Side-chain changes in a minibinder for ribosomal protein bL25

The target is bL25, a protein of the large subunit of the bacterial ribosome.

Target sequence: MIQVDMSADKRTVFGKGAMRQMRMQKHTPGVVYSGGQEPVALQFATSRLFKDLHHIHGRNAVINLAVNGDSKGVRHARVQEIQKDPVTGALLHIDFLEIDLEKAAQFAVPLKFIGTPKGVDLGGELQIHVSEVLLFGKPLDIPDEIEADITALEQGGKGLTPADITVPANVEMRSKTDTVCVQVV

Starting binder, 67 residues: SERERMRRRFQREYREFMELYQKLMARLSYIRRLPLKGMYAREIRDLETYAFMLEHWLREYEEKLAQ

Folding the sequences together gives this model.
Amino acid sequence: MIQVDMSADKRTVFGKGAMRQMRMQKHTPGVVYSGGQEPVALQFATSRLFKDLHHIHGRNAVINLAVNGDSKGVRHARVQEIQKDPVTGALLHIDFLEIDLEKAAQFAVPLKFIGTPKGVDLGGELQIHVSEVLLFGKPLDIPDEIEADITALEQGGKGLTPADITVPANVEMRSKTDTVCVQVV
Amino acid sequence: SERERMRRRFQREYREFMELYQKLMARLSYIRRLPLKGMYAREIRDLETYAFMLEHWLREYEEKLAQ
């Protein structure tokens, strides 16, 4: 995974009204969860938060989270959830999950399909059923994405499965091997 | 003055968000025109989500700067 630096302030205000006021002042509330410890409430400058999130482009990233007002040093985290208003698009809240860089875990890794399938050139229809795979490994060993060459797929063939995907060193494929990710029908 | 410093900050942030939005929309426009754009469905969804959120922030900055 890539590493992205983010900065936050520890938050001491709570409640729906205070969160609305914070957003009006161009700050976004958030939280970082640590397994077995109390969550730490955060706030972010919204403009910087957006720039940092866009830099990630929806990839898996290790967030090096520096929290002002927190006695712990930099926390390593991943983005767990981004809450937005479905009508206006306003960023409402962001959730982080603290991770241990030395502990292997399971991650969903997006597939990047490359090539034009042979079967589509001959008139078939491309069907994408699954666009990510589950990999097990230490956070920094997990790739941001996996390129999957689909050029050889033929109309009516078995398609692409996790068994056909080459994974990097020090990670294990955990998706079911008989799952059809992509096929040409 | 404080108001002038705040207004300059908002103008800078607006320009930065607008540049980001324009790059994002250019990428989105490009991949929507490709054959087999289904191969890019995840990227399209992510870009549409960020564009939607950026449109909100751009509208808010425009309102602030029009005052």

The site includes a target helix carrying F50, K51, L53 and H54, a strand and loop spanning I82 to L91, and a largely hydrophobic patch around F113, L126 and I128. The binder's first helix meets the target helix through E16, F17 and L20. Its loop residue L36 reaches the patch, and its second helix runs across all three regions.

All structures here are computed models, and each binding outcome is predicted from them, not measured. Every candidate is made from and compared with the parent, the best design so far.

1. F52K+H56E lowers predicted affinity. In the starting binder, F52 lies along target residues P86 to G89, and H56 rests against target G89 and A90. Trading both rings for flexible, charged side chains may leave that loop poorly covered, though the candidate cannot be placed reliably. The starting design remains the parent.

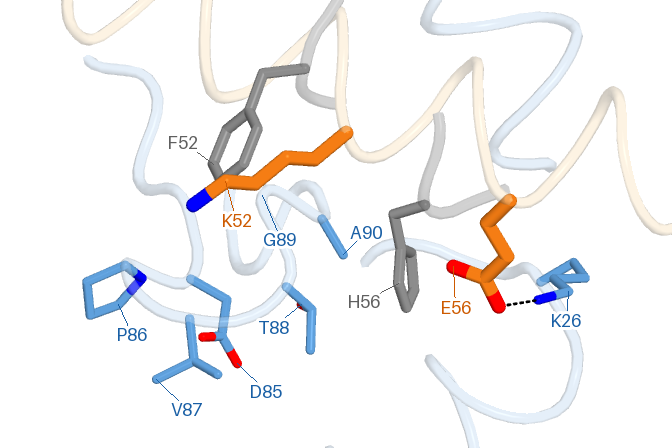
F52K+H56E beside target residues D85 to A90, with old side chains gray, new ones orange and target residues blue. The close-ups each come from a single predicted structure, whose polar contacts are dashed; the text goes by what most predictions agree on, which may be fewer bonds.

2. With Y50M+W57T, predicted affinity rises sharply. Binder M50 keeps the tyrosine's contact with target L53 and also reaches target F50. Binder T57 gives up the tryptophan's packing against target K26 and T46 and only grazes F50. A flexible methionine may fit this hydrophobic surface better, or removing tryptophan may relieve crowding. Elsewhere, binder R42 gains a hydrogen bond to target N60. Both changes are carried forward.

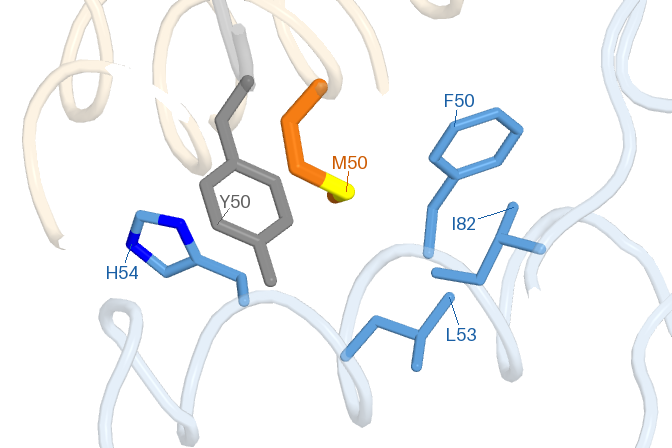
Y50M with target F50, L53, H54 and I82.

3. Predicted affinity falls steeply with R9Y+R42Q, and no dependable complex emerges. The parent's R9 hardly meets the target, whereas its R42 hydrogen-bonds to target N60 and the backbone of G58 and A108, and forms a salt bridge with E132. Glutamine is shorter and uncharged, so R42Q seems the likelier cause.

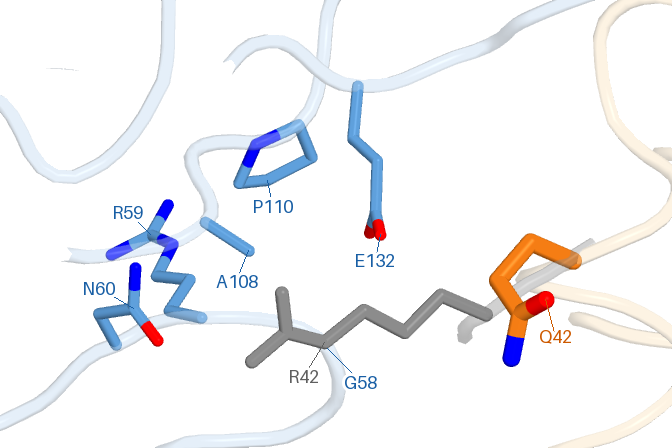
R42Q with target G58, N60, A108 and E132.

4. M53Q+H56L brings a large fall in predicted affinity. Binder M53 normally nestles among target F50, I82, K84 and L91, while binder H56 hydrogen-bonds to the backbone of target T88. The new binding geometry is uncertain, but an amide probably suits that mostly nonpolar pocket poorly, and a leucine side chain cannot form the hydrogen bond.

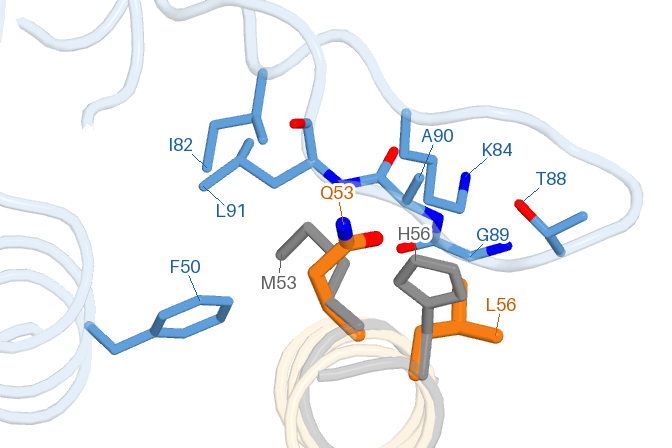
M53Q+H56L laid onto the parent's pose, with target F50, I82, T88 and L91.

5. For M39W+D46M, predicted affinity falls sharply. Binder W39 still touches target F113 but loses K112. Binder M46 lies against target H57 and G58 without the aspartate's hydrogen bond to the G58 backbone. Added packing elsewhere apparently cannot offset the missing bond, the bulky tryptophan or both.

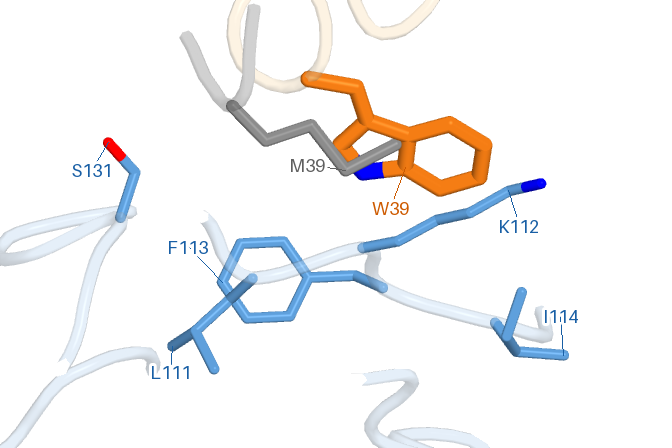
M39W with target K112, F113 and I114.

6. E16T+M39I+H56N sends predicted affinity far down. In the parent, E16 forms a salt bridge with target K51, M39 contacts target K112 and F113, and H56 covers target T88 to A90. Three separate regions are altered at once, and without a trustworthy model the loss cannot be assigned to one.

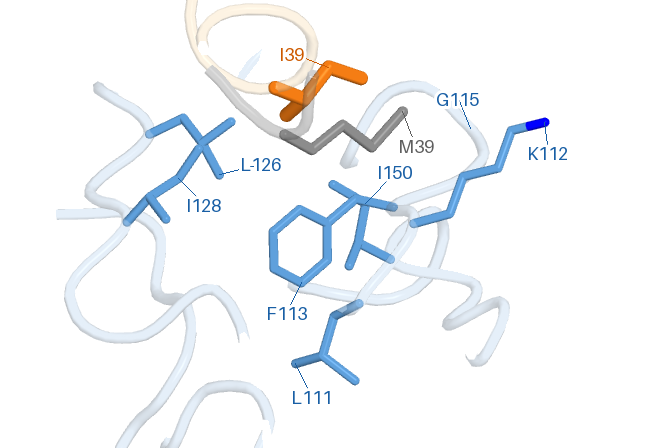
M39I with target K112, F113, L126 and I128.

7. With L24Q+D46L+M53N, predicted affinity falls heavily, and the binder's placement is unresolved. Its L24 only brushes target H54 in the parent. More plausible costs are the loss of binder D46's bond to target G58 and the arrival of a short, polar asparagine where methionine meets target F50 and L91.

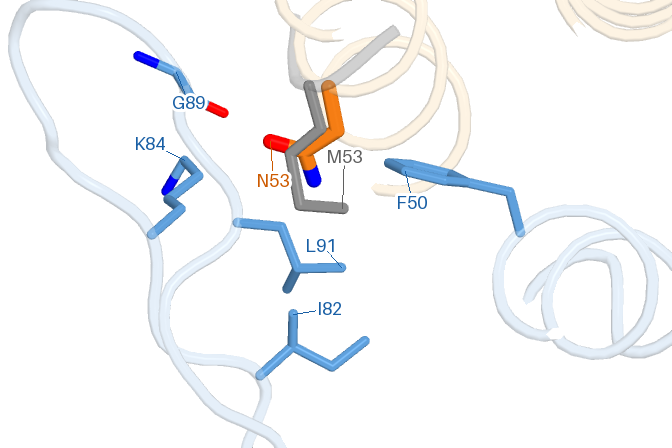
M53N laid onto the parent's pose, with target F50, I82, K84 and L91.

8. A large drop in predicted affinity follows E13N+F17I+R59N. The parent's E13 and R59 make only glancing contact with target S47 and T88, respectively, while its F17 packs against target S47 and F50. Asparagine and beta-branched isoleucine may sit less comfortably in these helices, but there is no reliable structure to check this against.

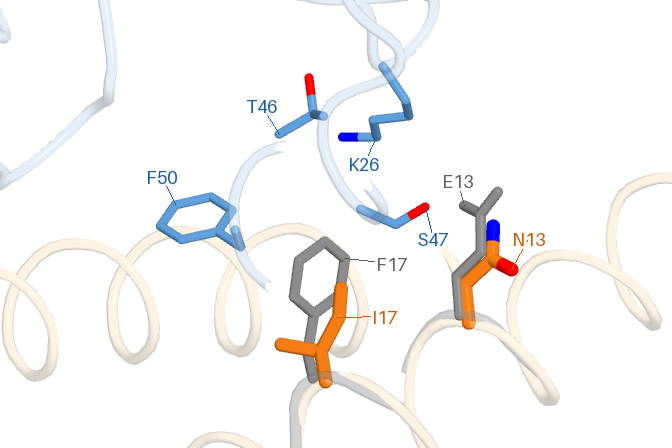
F17I+E13N laid onto the parent's pose, with target K26, T46, S47 and F50.

9. L24Y+Y61E lowers predicted affinity greatly. Binder Y24 gains packing and a hydrogen bond with target H54, and binder E61 replaces aromatic packing against target K26 with a salt bridge. These look like favorable interactions and do not explain the fall.

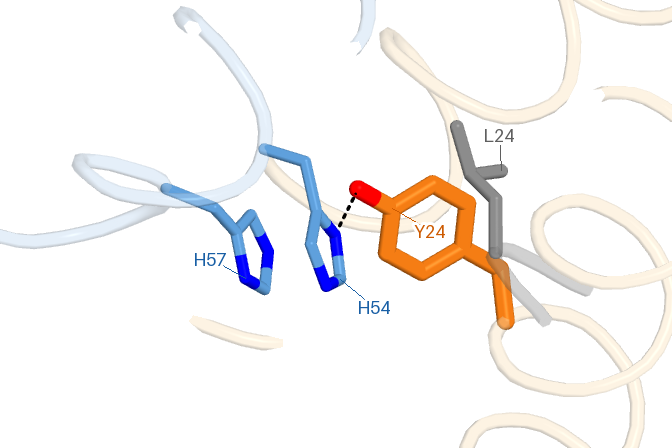
L24Y with target H54 and H57.

10. Predicted affinity falls far below the parent's with R42A+T49Q+T57V. Binder Q49 still meets target K84, and binder V57 packs more fully against target F50. Binder A42, however, holds no lasting contact, and binder D46 loses its bond to target G58. Losing this polar network is a plausible cause.

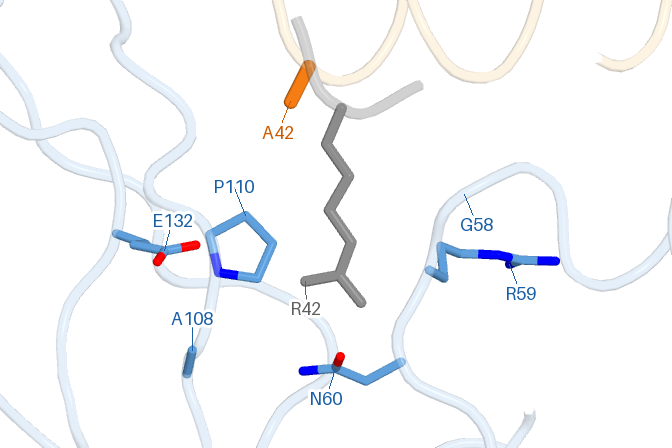
R42A with target G58, N60, A108 and E132.

11. R42N+T57F produces a steep fall in predicted affinity. Binder N42 finds new hydrogen bonds at target L111 and S131 but cannot replace the salt bridge to E132. Binder F57 spreads over target T46, S47 and F50. The lost charge or the return of a large ring at position 57 may outweigh these contacts.

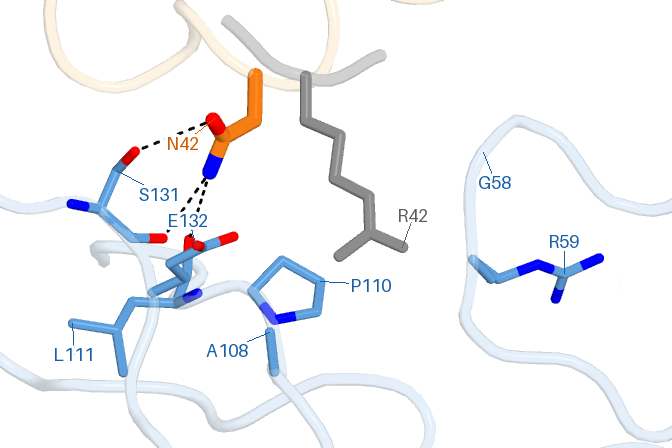
R42N with target L111, S131 and E132.

12. Under L24H+F52S+H56Y, predicted affinity drops sharply. Binder H24 gains packing with target H54, but the small S52 surrenders most of the phenylalanine's contact with the target loop. Binder Y56 still covers target T88 to A90, without the backbone hydrogen bond. A looser hold on this loop could account for the result.

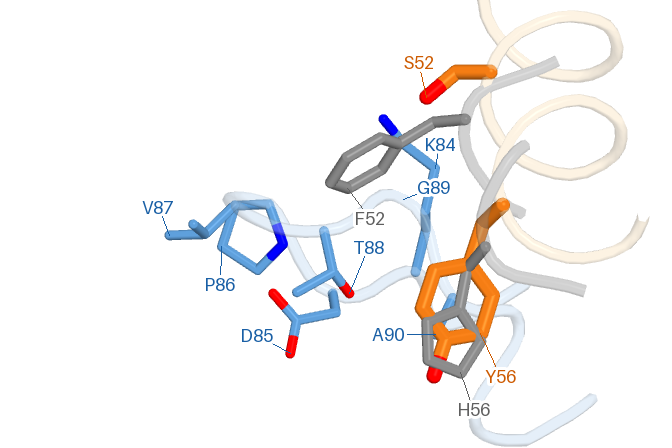
F52S+H56Y beside target residues K84 to A90.

13. M39W+T49Y+H56T makes predicted affinity fall a long way, leaving no convincing binding arrangement. Large rings replace binder M39, next to target K112 and F113, and binder T49, next to target K84. They may crowd the interface, while threonine may be too short to reproduce histidine's bond to target T88.

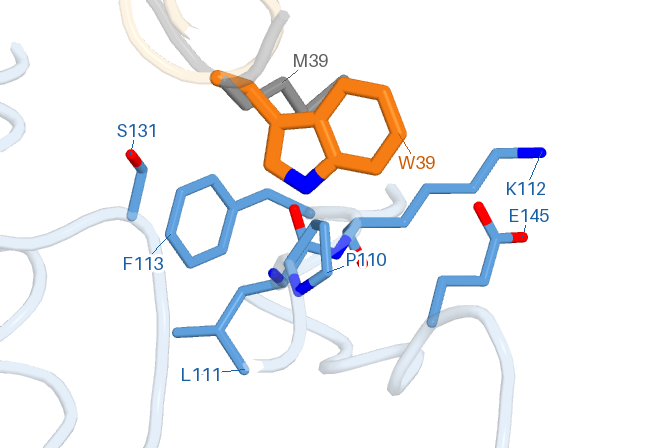
M39W laid onto the parent's pose, with target P110, K112 and F113.

14. With G38E+M50F, predicted affinity falls. Binder position 38 makes only marginal contact before and after. The new phenylalanine keeps the methionine's contacts with target F50 and L53 and adds H54. The contacts give no clear explanation, although this result and candidate 2 both fit a preference for a flexible chain over a ring here.

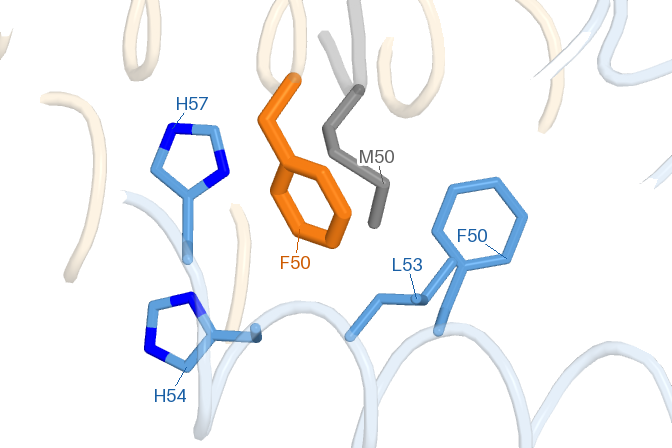
Binder M50F with target F50, L53, H54 and H57.

15. Predicted affinity rises with F17L+F52R, relative to candidate 2, which is still the parent. Binder L17 preserves packing against target S47 and F50. Binder R52 covers less of the target loop but hydrogen-bonds to the backbone of V87, suggesting that a polar bond can stand in for ring packing. Binder R9 and F10 also engage target Q25 and K26, while R42 loses its bond to target N60. This candidate becomes the parent.

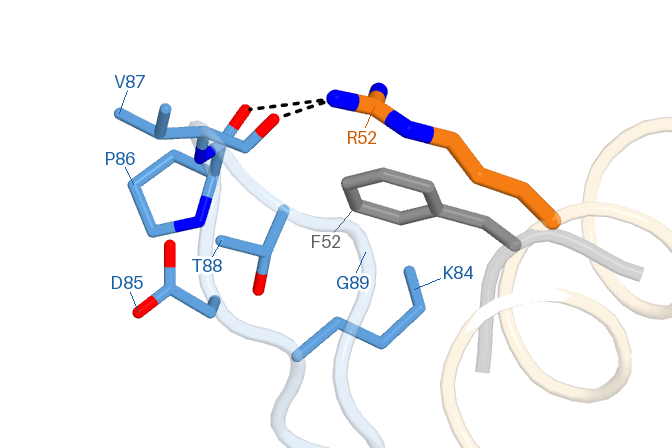
F52R beside target residues K84 to G89.

16. L24V+M39I+K64A raises predicted affinity. Binder I39 keeps target F113 and exchanges I114, L126 and I150 for I128. Binder V24 and A64 remain peripheral, skimming target H54 and K26, respectively, and binder M50 gains contact with H54. The smaller side chains may let the helices settle differently, but no change is isolated, and M39I also appears in candidate 6, where predicted affinity falls. All three changes are kept.

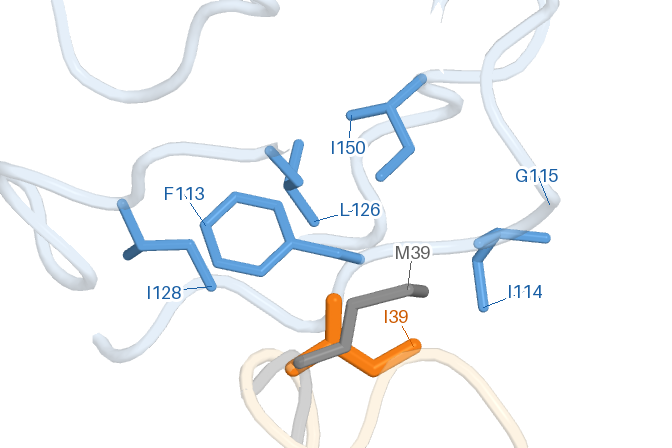
M39I with target F113, I114, L126, I128 and I150.

Candidate 16 is the best design overall, with a confidently modelled interface and predicted affinity far above that of the start. It carries F17L+L24V+M39I+Y50M+F52R+W57T+K64A.

Final sequence: SERERMRRRFQREYRELMELYQKVMARLSYIRRLPLKGIYAREIRDLETMARMLEHTLREYEEALAQ

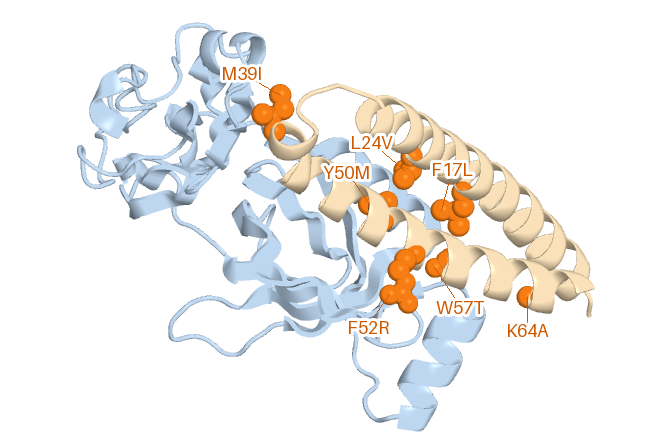
The whole final complex, with the target pale blue, the binder pale orange and side chains that differ from the start as orange spheres.

For this target, the predictions favor moderately sized hydrophobic side chains around target F50: binder L17, L20, M50, M53 and L54, with a small T57 alongside. Aliphatic residues at binder positions 36 and 39 suit the patch around target F113. Along the target's V87 to A90 loop, they favor binder R52, which can bond to the backbone, together with H56. At the edges, binder E16 pairs with target K51, T49 meets target K84, and Y61 rests against target K26. They also favor keeping binder R42 and D46, although the earlier polar bonds of these residues are not evident in the final model.

Since changes always come in groups, what to avoid is inferred from recurring patterns. The predictions disfavor amides at binder position 53, tryptophan at 39, aromatic rings at 50 or 57, and the tested replacements of R42, D46 and H56, even when a candidate gains other contacts.